# Shaping a nanobody against bacterial thioredoxin

An isoleucine on a helix near the C-terminus of this bacterial thioredoxin is the landmark of the binding site, with side chains from both CDR1 and CDR3 of the starting nanobody gathered around it. All structures and binding outcomes described here are computed, and none comes from an experiment.

Target sequence: MATQTLTQQNFKQTIEDHDIVLVDFWASWCGPCRSFAPTFESSSDKHTDVVHGKVDTEAEAELAAGAGIRSIPTIMAFREGVLVFNQAGALPPAALEDLIGQVRALDMDEVRKQIAQAPSGS

Starting nanobody: EVQLVESGGGLVQPGGSLRLSCAASGFTVSDSNLYWVRQAPGKGLEWVSEILGGFGVIKYADSVEGRFTISRDNAKNTLYLQMNSLRPEDTAVYYCAKDERLVVLQGTYRLSRGQGTLVTVSS

Folding the sequences together gives this model.
Amino acid sequence: MATQTLTQQNFKQTIEDHDIVLVDFWASWCGPCRSFAPTFESSSDKHTDVVHGKVDTEAEAELAAGAGIRSIPTIMAFREGVLVFNQAGALPPAALEDLIGQVRALDMDEVRKQIAQAPSGS
Amino acid sequence: EVQLVESGGGLVQPGGSLRLSCAASGFTVSDSNLYWVRQAPGKGLEWVSEILGGFGVIKYADSVEGRFTISRDNAKNTLYLQMNSLRPEDTAVYYCAKDERLVVLQGTYRLSRGQGTLVTVSS
Repeated sequence: MATQTLTQQNFKQTIEDHDIVLVDFWASWCGPCRSFAPTFESSSDKHTDVVHGKVDTEAEAELAAGAGIRSIPTIMAFREGVLVFNQAGALPPAALEDLIGQVRALDMDEVRKQIAQAPSGS
Repeated sequence: EVQLVESGGGLVQPGGSLRLSCAASGFTVSDSNLYWVRQAPGKGLEWVSEILGGFGVIKYADSVEGRFTISRDNAKNTLYLQMNSLRPEDTAVYYCAKDERLVVLQGTYRLSRGQGTLVTVSS
């Protein structure tokens, strides 16, 4: 499966409609982003059950700002609509494979329980 | 300082409706990951609903989907939970929460939570 372009118009629905979504926030001027792109594309061909979305931060400045993007590339992962990974920097192929494996292995009932029980304040 | 103040709870009959409010200060609700959680008498905290980031991804617990609606009002910096078709099982203290640092795969679950508002659903 090829990567998909995500925009302000389809981002929310894409996250809500799919079990696992990975997002690569990138820009054409960003060397590390260009270096990561083949890894992300190869992953999309291998993991066809995982949406591999790309957000062009130049074209989608408002979306990137709303997501809190401060540097690129930034990789996010969503499982059942929950943001489960958010890290600046490209991932080597082995790390991306490991990330996908961890996301698949999540017990989302437990994740939501932990969110509810998280320490208050301080 | 991050502060969250819930209001709008009360006594309501089964089938009734309430709207909870969460007045926020120290951060902007439109840019934040926000949650409603609840604690029924004698039970643990239960995740109810969320609205995530500036892009506004929304999710509900199966037990409330179709009956509850999460929303926010940027002008008032307030998060809402509209609760319809209330059942006795919905009786709980309801809390709104904001993530301070939530990195699930790294085991980090740090949220700010308000003091709660009591909802009692009883005949």

Residues are numbered sequentially along each chain, without an antibody numbering scheme. The landmark is target I115, met by binder Y35, L102 and Y109. CDR2 reaches a second patch around target F11 and F78, while the framework rests against target R112 and A116. Each mutant is made from, and compared with, the best design so far, called the template.

Mutant 1. Y109K, in CDR3, has a strongly unfavorable predicted effect on binding. The tyrosine lies against target Q114 and I115, whereas the lysine mutant cannot be placed reliably on the target. Trading a broad ring for a flexible, charged chain plausibly spoils this packing, though the new contacts are unknown.

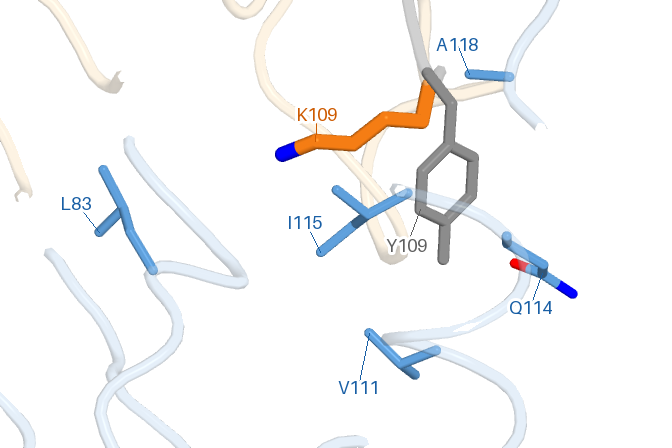
Y109K is shown with target V111, Q114, I115 and A118, with the old side chain gray, the new one orange and target residues blue. Dashes in these pictures mark polar contacts in a single prediction; the text counts only contacts that most of the models share.

Mutant 2. The affinity of V57M, in CDR2, is estimated to be lower than the template's. Methionine keeps valine's contacts with target K12 and I15 and also reaches F78, but the backbone of binder I58 loses its hydrogen bond to target E16. The longer side chain may gain packing by displacing its neighbor.

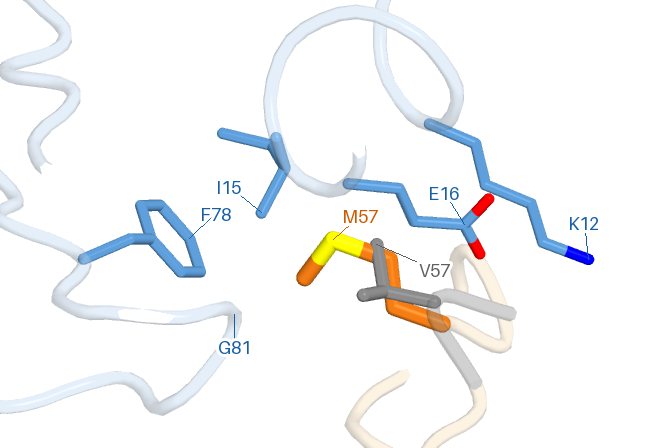
V57M is shown with target K12, I15, E16 and F78.

Mutant 3. If the template carries Y109H, it is expected to bind much less strongly. No dependable binding geometry emerges. Histidine is aromatic, but its smaller, more polar ring may be a poor substitute for tyrosine against target Q114 and I115.

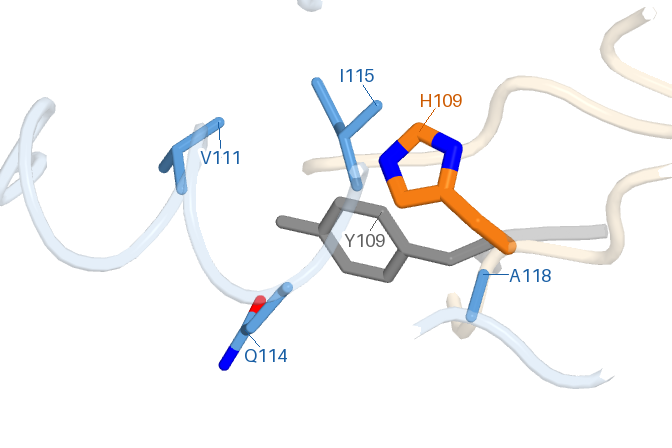
Y109H is shown with target V111, Q114, I115 and A118.

Mutant 4. With E50F, in CDR2, the modelled association improves. Glutamate only grazes target G81 and V82, whereas phenylalanine packs against both, and a nonpolar ring probably suits this uncharged surface better than a carboxylate. Binder L52 also gains contact with target F78, although binder G56 and V57 let go of target K12. E50F is carried forward in the template.

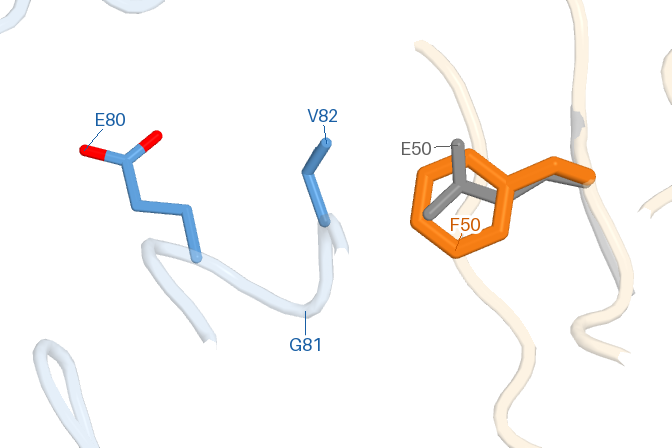
E50F is shown with target E80, G81 and V82.

Mutant 5. The computed effect of L105Y, in CDR3, is sharply unfavorable. Leucine fits against target F85, Q102 and L106, where a strand meets a helix. The tyrosine mutant yields no trustworthy complex, so it is only an inference that the larger, rigid side chain crowds this junction.

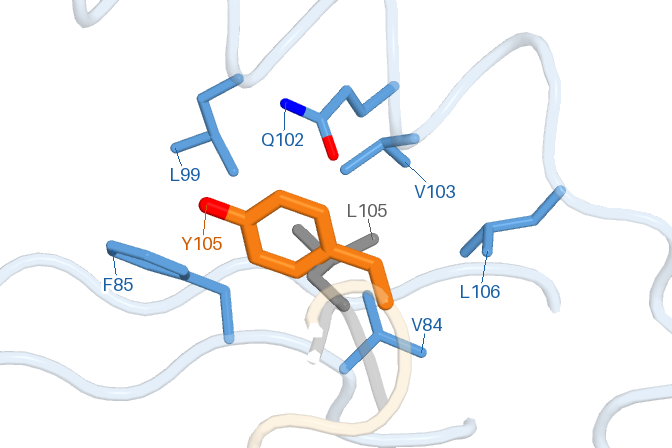
L105Y is shown with target V84, F85, Q102 and L106.

Mutant 6. G53D, in CDR2, has a lower estimated affinity than the template. Glycine makes no consistent target contact, and aspartate merely brushes target G66. The mutation may restrict the loop's backbone while bringing in a charge that finds no partner.

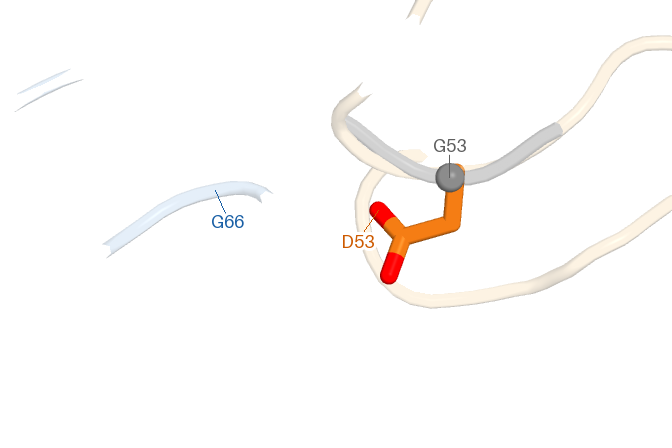
G53D is shown with target G66.

Mutant 7. Given V104I, in CDR3, the nanobody is predicted to bind far more weakly. Valine touches target V84, L106 and V111; isoleucine loses L106, and binder Y109 loses the contact it has with target V111 in the current template. Binder V57 gains packing on target K12 and E16, and binder L105 a backbone hydrogen bond to target V84, but these do not compensate. The hydrophobic niche seems too snug for even one more carbon.

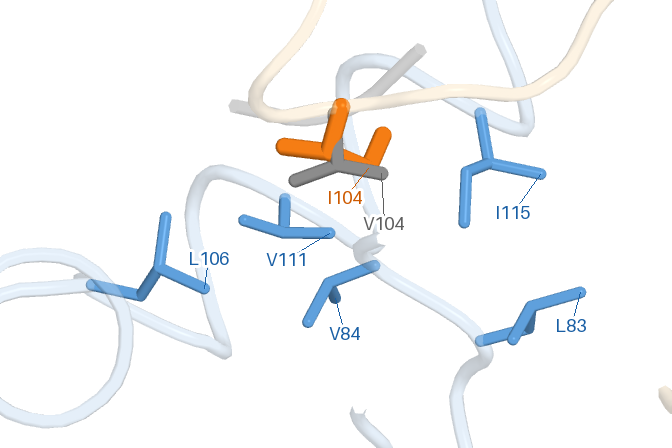
V104I is shown with target V84, L106 and V111.

Mutant 8. With R110T, in CDR3, the modelled association deteriorates greatly. Arginine skims target A118, P119 and S122, and threonine skims only the first two. Binder Y109 exchanges packing on target V111 for a hydrogen bond to Q114, and binder L105 gains a backbone bond to target V84. These modest shifts do not explain so large a loss.

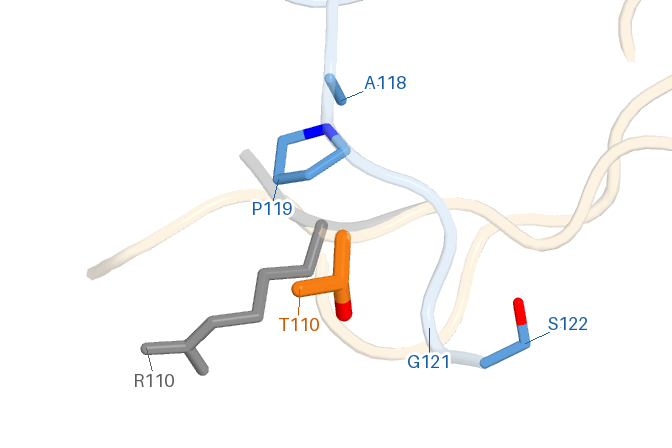
R110T is shown with target A118, P119 and S122.

Mutant 9. Y109L has a markedly unfavorable predicted effect. Tyrosine spans target V111, Q114 and I115, while leucine meets Q114 and A118. Binder V104 also loses target L106, despite new contacts from binder L105 and Q106 along target V84 to N86. Together with the lysine and histidine results, this suggests that the helix needs a large aromatic face, and that hydrophobicity alone is insufficient.

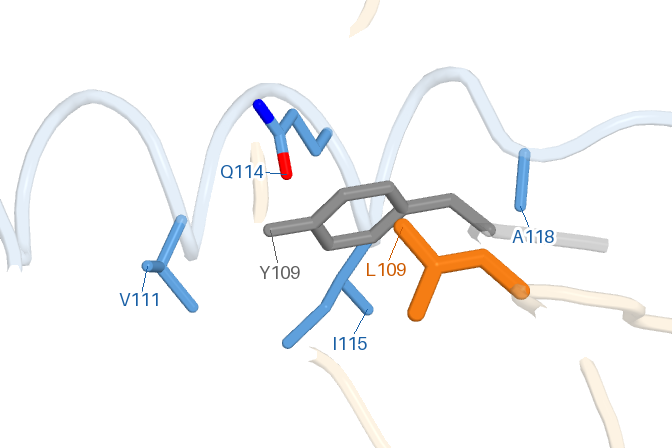
Y109L is shown with target V111, Q114, I115 and A118.

Mutant 10. The estimated affinity of F55P, in CDR2, falls far below the template's. Phenylalanine sits among target F11, A67, M76 and F78, whereas proline reaches only F11 and L63. Binder F50 also loses target G81 and V82, and binder Y109 loses target V111. Proline probably both underfills the pocket and distorts the loop.

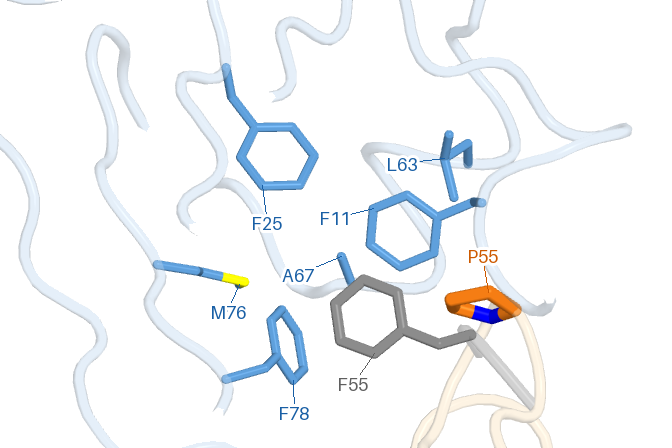
F55P is shown with target F11, L63, A67, M76 and F78.

Mutant 11. If I58T is introduced in CDR2, the nanobody is expected to bind about as strongly as before. The backbone hydrogen bond to target E16 persists, and threonine adds one from its side chain. Binder V57 and K59 pick up target K12 and E80, respectively. The new bond may do little more than replace one to water, and the template keeps isoleucine.

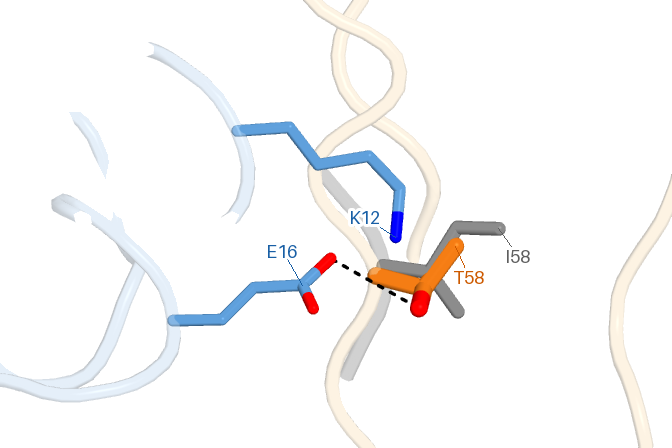
I58T is shown with target K12 and E16.

Mutant 12. With N33Y, in CDR1, the computed association weakens severely. Either residue makes only glancing contact with target L83, but CDR3 rearranges. Binder V103 settles on target L83, V84 and F85, while binder L102 loses target I115 and binder L105 loses target F85. The bulky ring may act indirectly, by disturbing the neighboring loop.

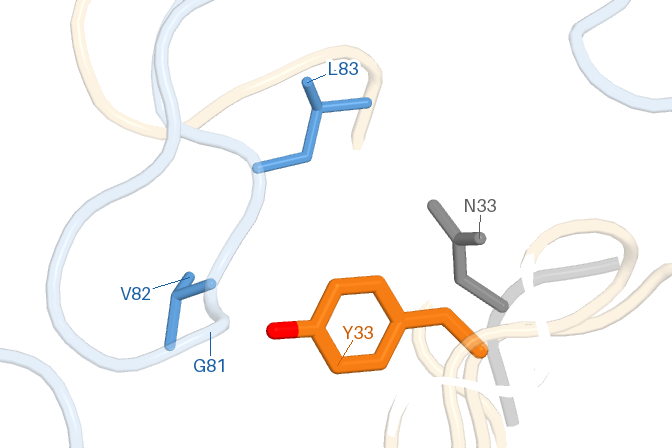
N33Y is shown with target G81, V82 and L83.

Mutant 13. The predicted effect of R110L is essentially nil, and the template keeps arginine. Like threonine, leucine lightly touches target A118 and P119 and gives up S122. The positive charge thus appears dispensable. Threonine's penalty might instead come from branching next to the backbone, a feature that arginine and leucine both lack.

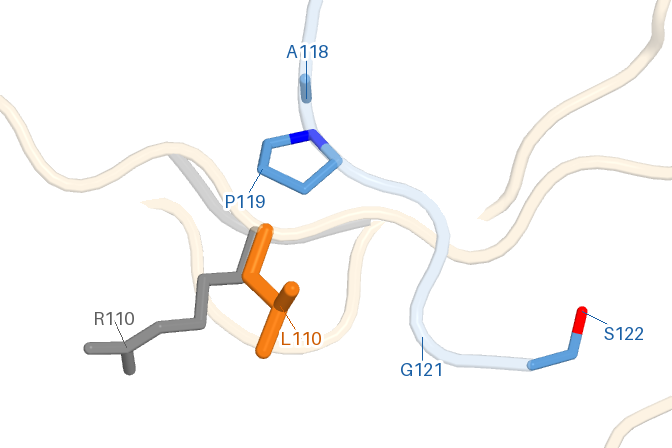
R110L is shown with target A118, P119 and S122.

Mutant 14. The affinity of F55Y is estimated to be far higher than the template's. Tyrosine retains target F11, A67 and F78 but releases M76. Backbone hydrogen bonds form from binder G56 to target K12 and from binder L105 to target V84, and binder V57 meets target G81. Meanwhile, binder L52 and Y109 draw back from target F78 and V111, respectively. The hydroxyl has no evident partner, so the benefit may lie in how the ring seats the loop. F55Y joins E50F in the template.

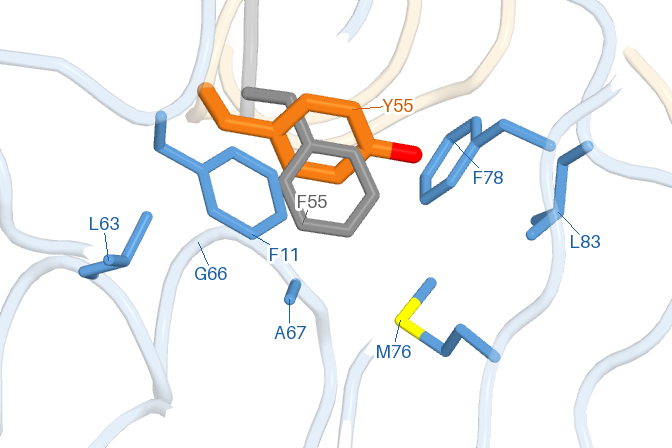
F55Y is shown with target F11, A67, M76 and F78.

Mutant 15. If E100H is added in CDR3, binding is predicted to weaken. Glutamate just reaches target S122, and histidine has no stable contact, although binder L105 and Q106 gain contacts along target V84 to N86. The contacts offer no clear reason for the decline.

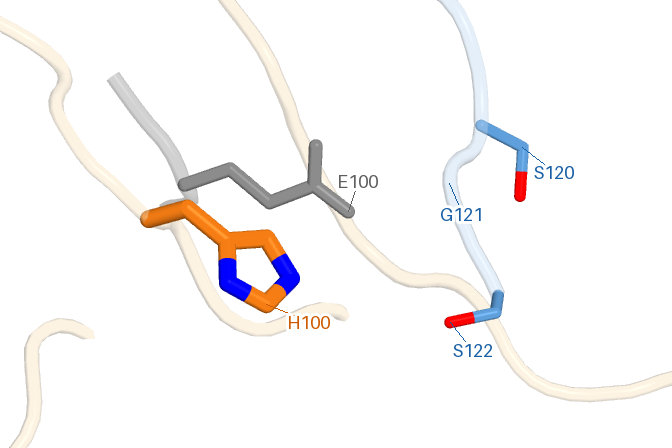
E100H is shown with target S120, G121 and S122.

Mutant 16. With L52W, in CDR2, the modelled association worsens greatly. Leucine lies loosely beside target F78, G81 and L83, whereas tryptophan presses on L83. Across the interface, binder Y109 loses target A118, and the backbone bond of binder L111 moves from target P119 to G121. The large indole may wedge the nanobody out of position.

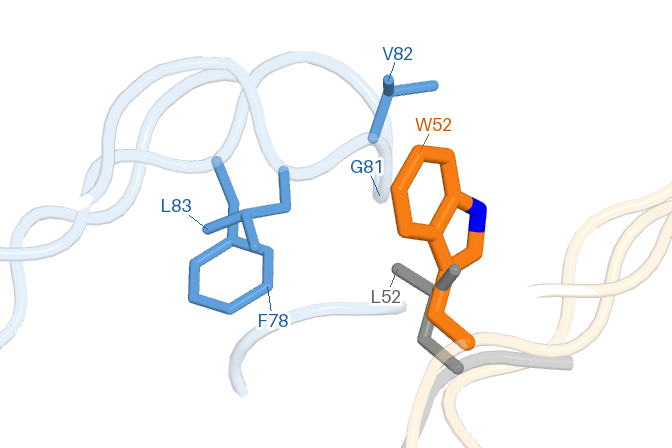
L52W is shown with target F78, G81, V82 and L83.

The best design overall is E50F+F55Y. It is predicted to bind far better than the starting nanobody, and its interface is modelled with confidence.

Final nanobody: EVQLVESGGGLVQPGGSLRLSCAASGFTVSDSNLYWVRQAPGKGLEWVSFILGGYGVIKYADSVEGRFTISRDNAKNTLYLQMNSLRPEDTAVYYCAKDERLVVLQGTYRLSRGQGTLVTVSS

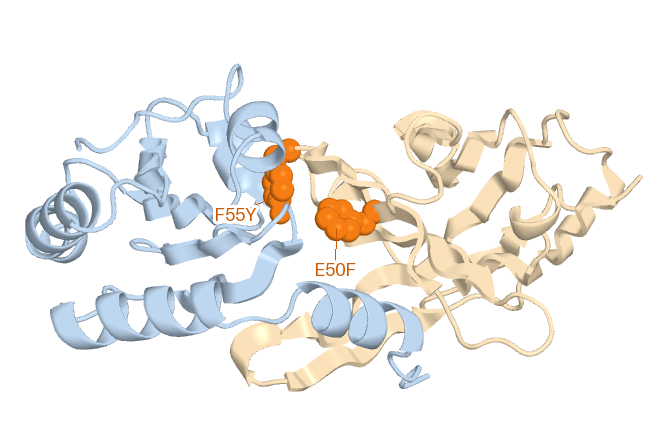
The final complex is shown with the target pale blue, the binder pale orange and the side chains that differ from the start as orange spheres.

Against this target, the predictions favor aromatic side chains at two CDR2 positions: phenylalanine at 50, over target G81 and V82, and tyrosine at 55, among target F11, A67 and F78. In CDR3 they favor keeping Y109 along the helix bearing target I115, with the closely fitted aliphatic residues V104 and L105 against target V84, F85, L106 and V111. Backbone hydrogen bonds to target K12, E16, G66 and V84 accompany this packing, as do framework contacts that no mutant probes.

Threonine at binder position 58 and leucine at 110 are tolerated without predicted gain. The predictions argue against extra bulk at binder positions 33, 52, 57, 104 and 105, against lysine, histidine or leucine at 109, and against G53D, F55P, E100H and R110T. Several of these mutants gain contacts yet fare worse, so a new contact is best judged by what it displaces elsewhere.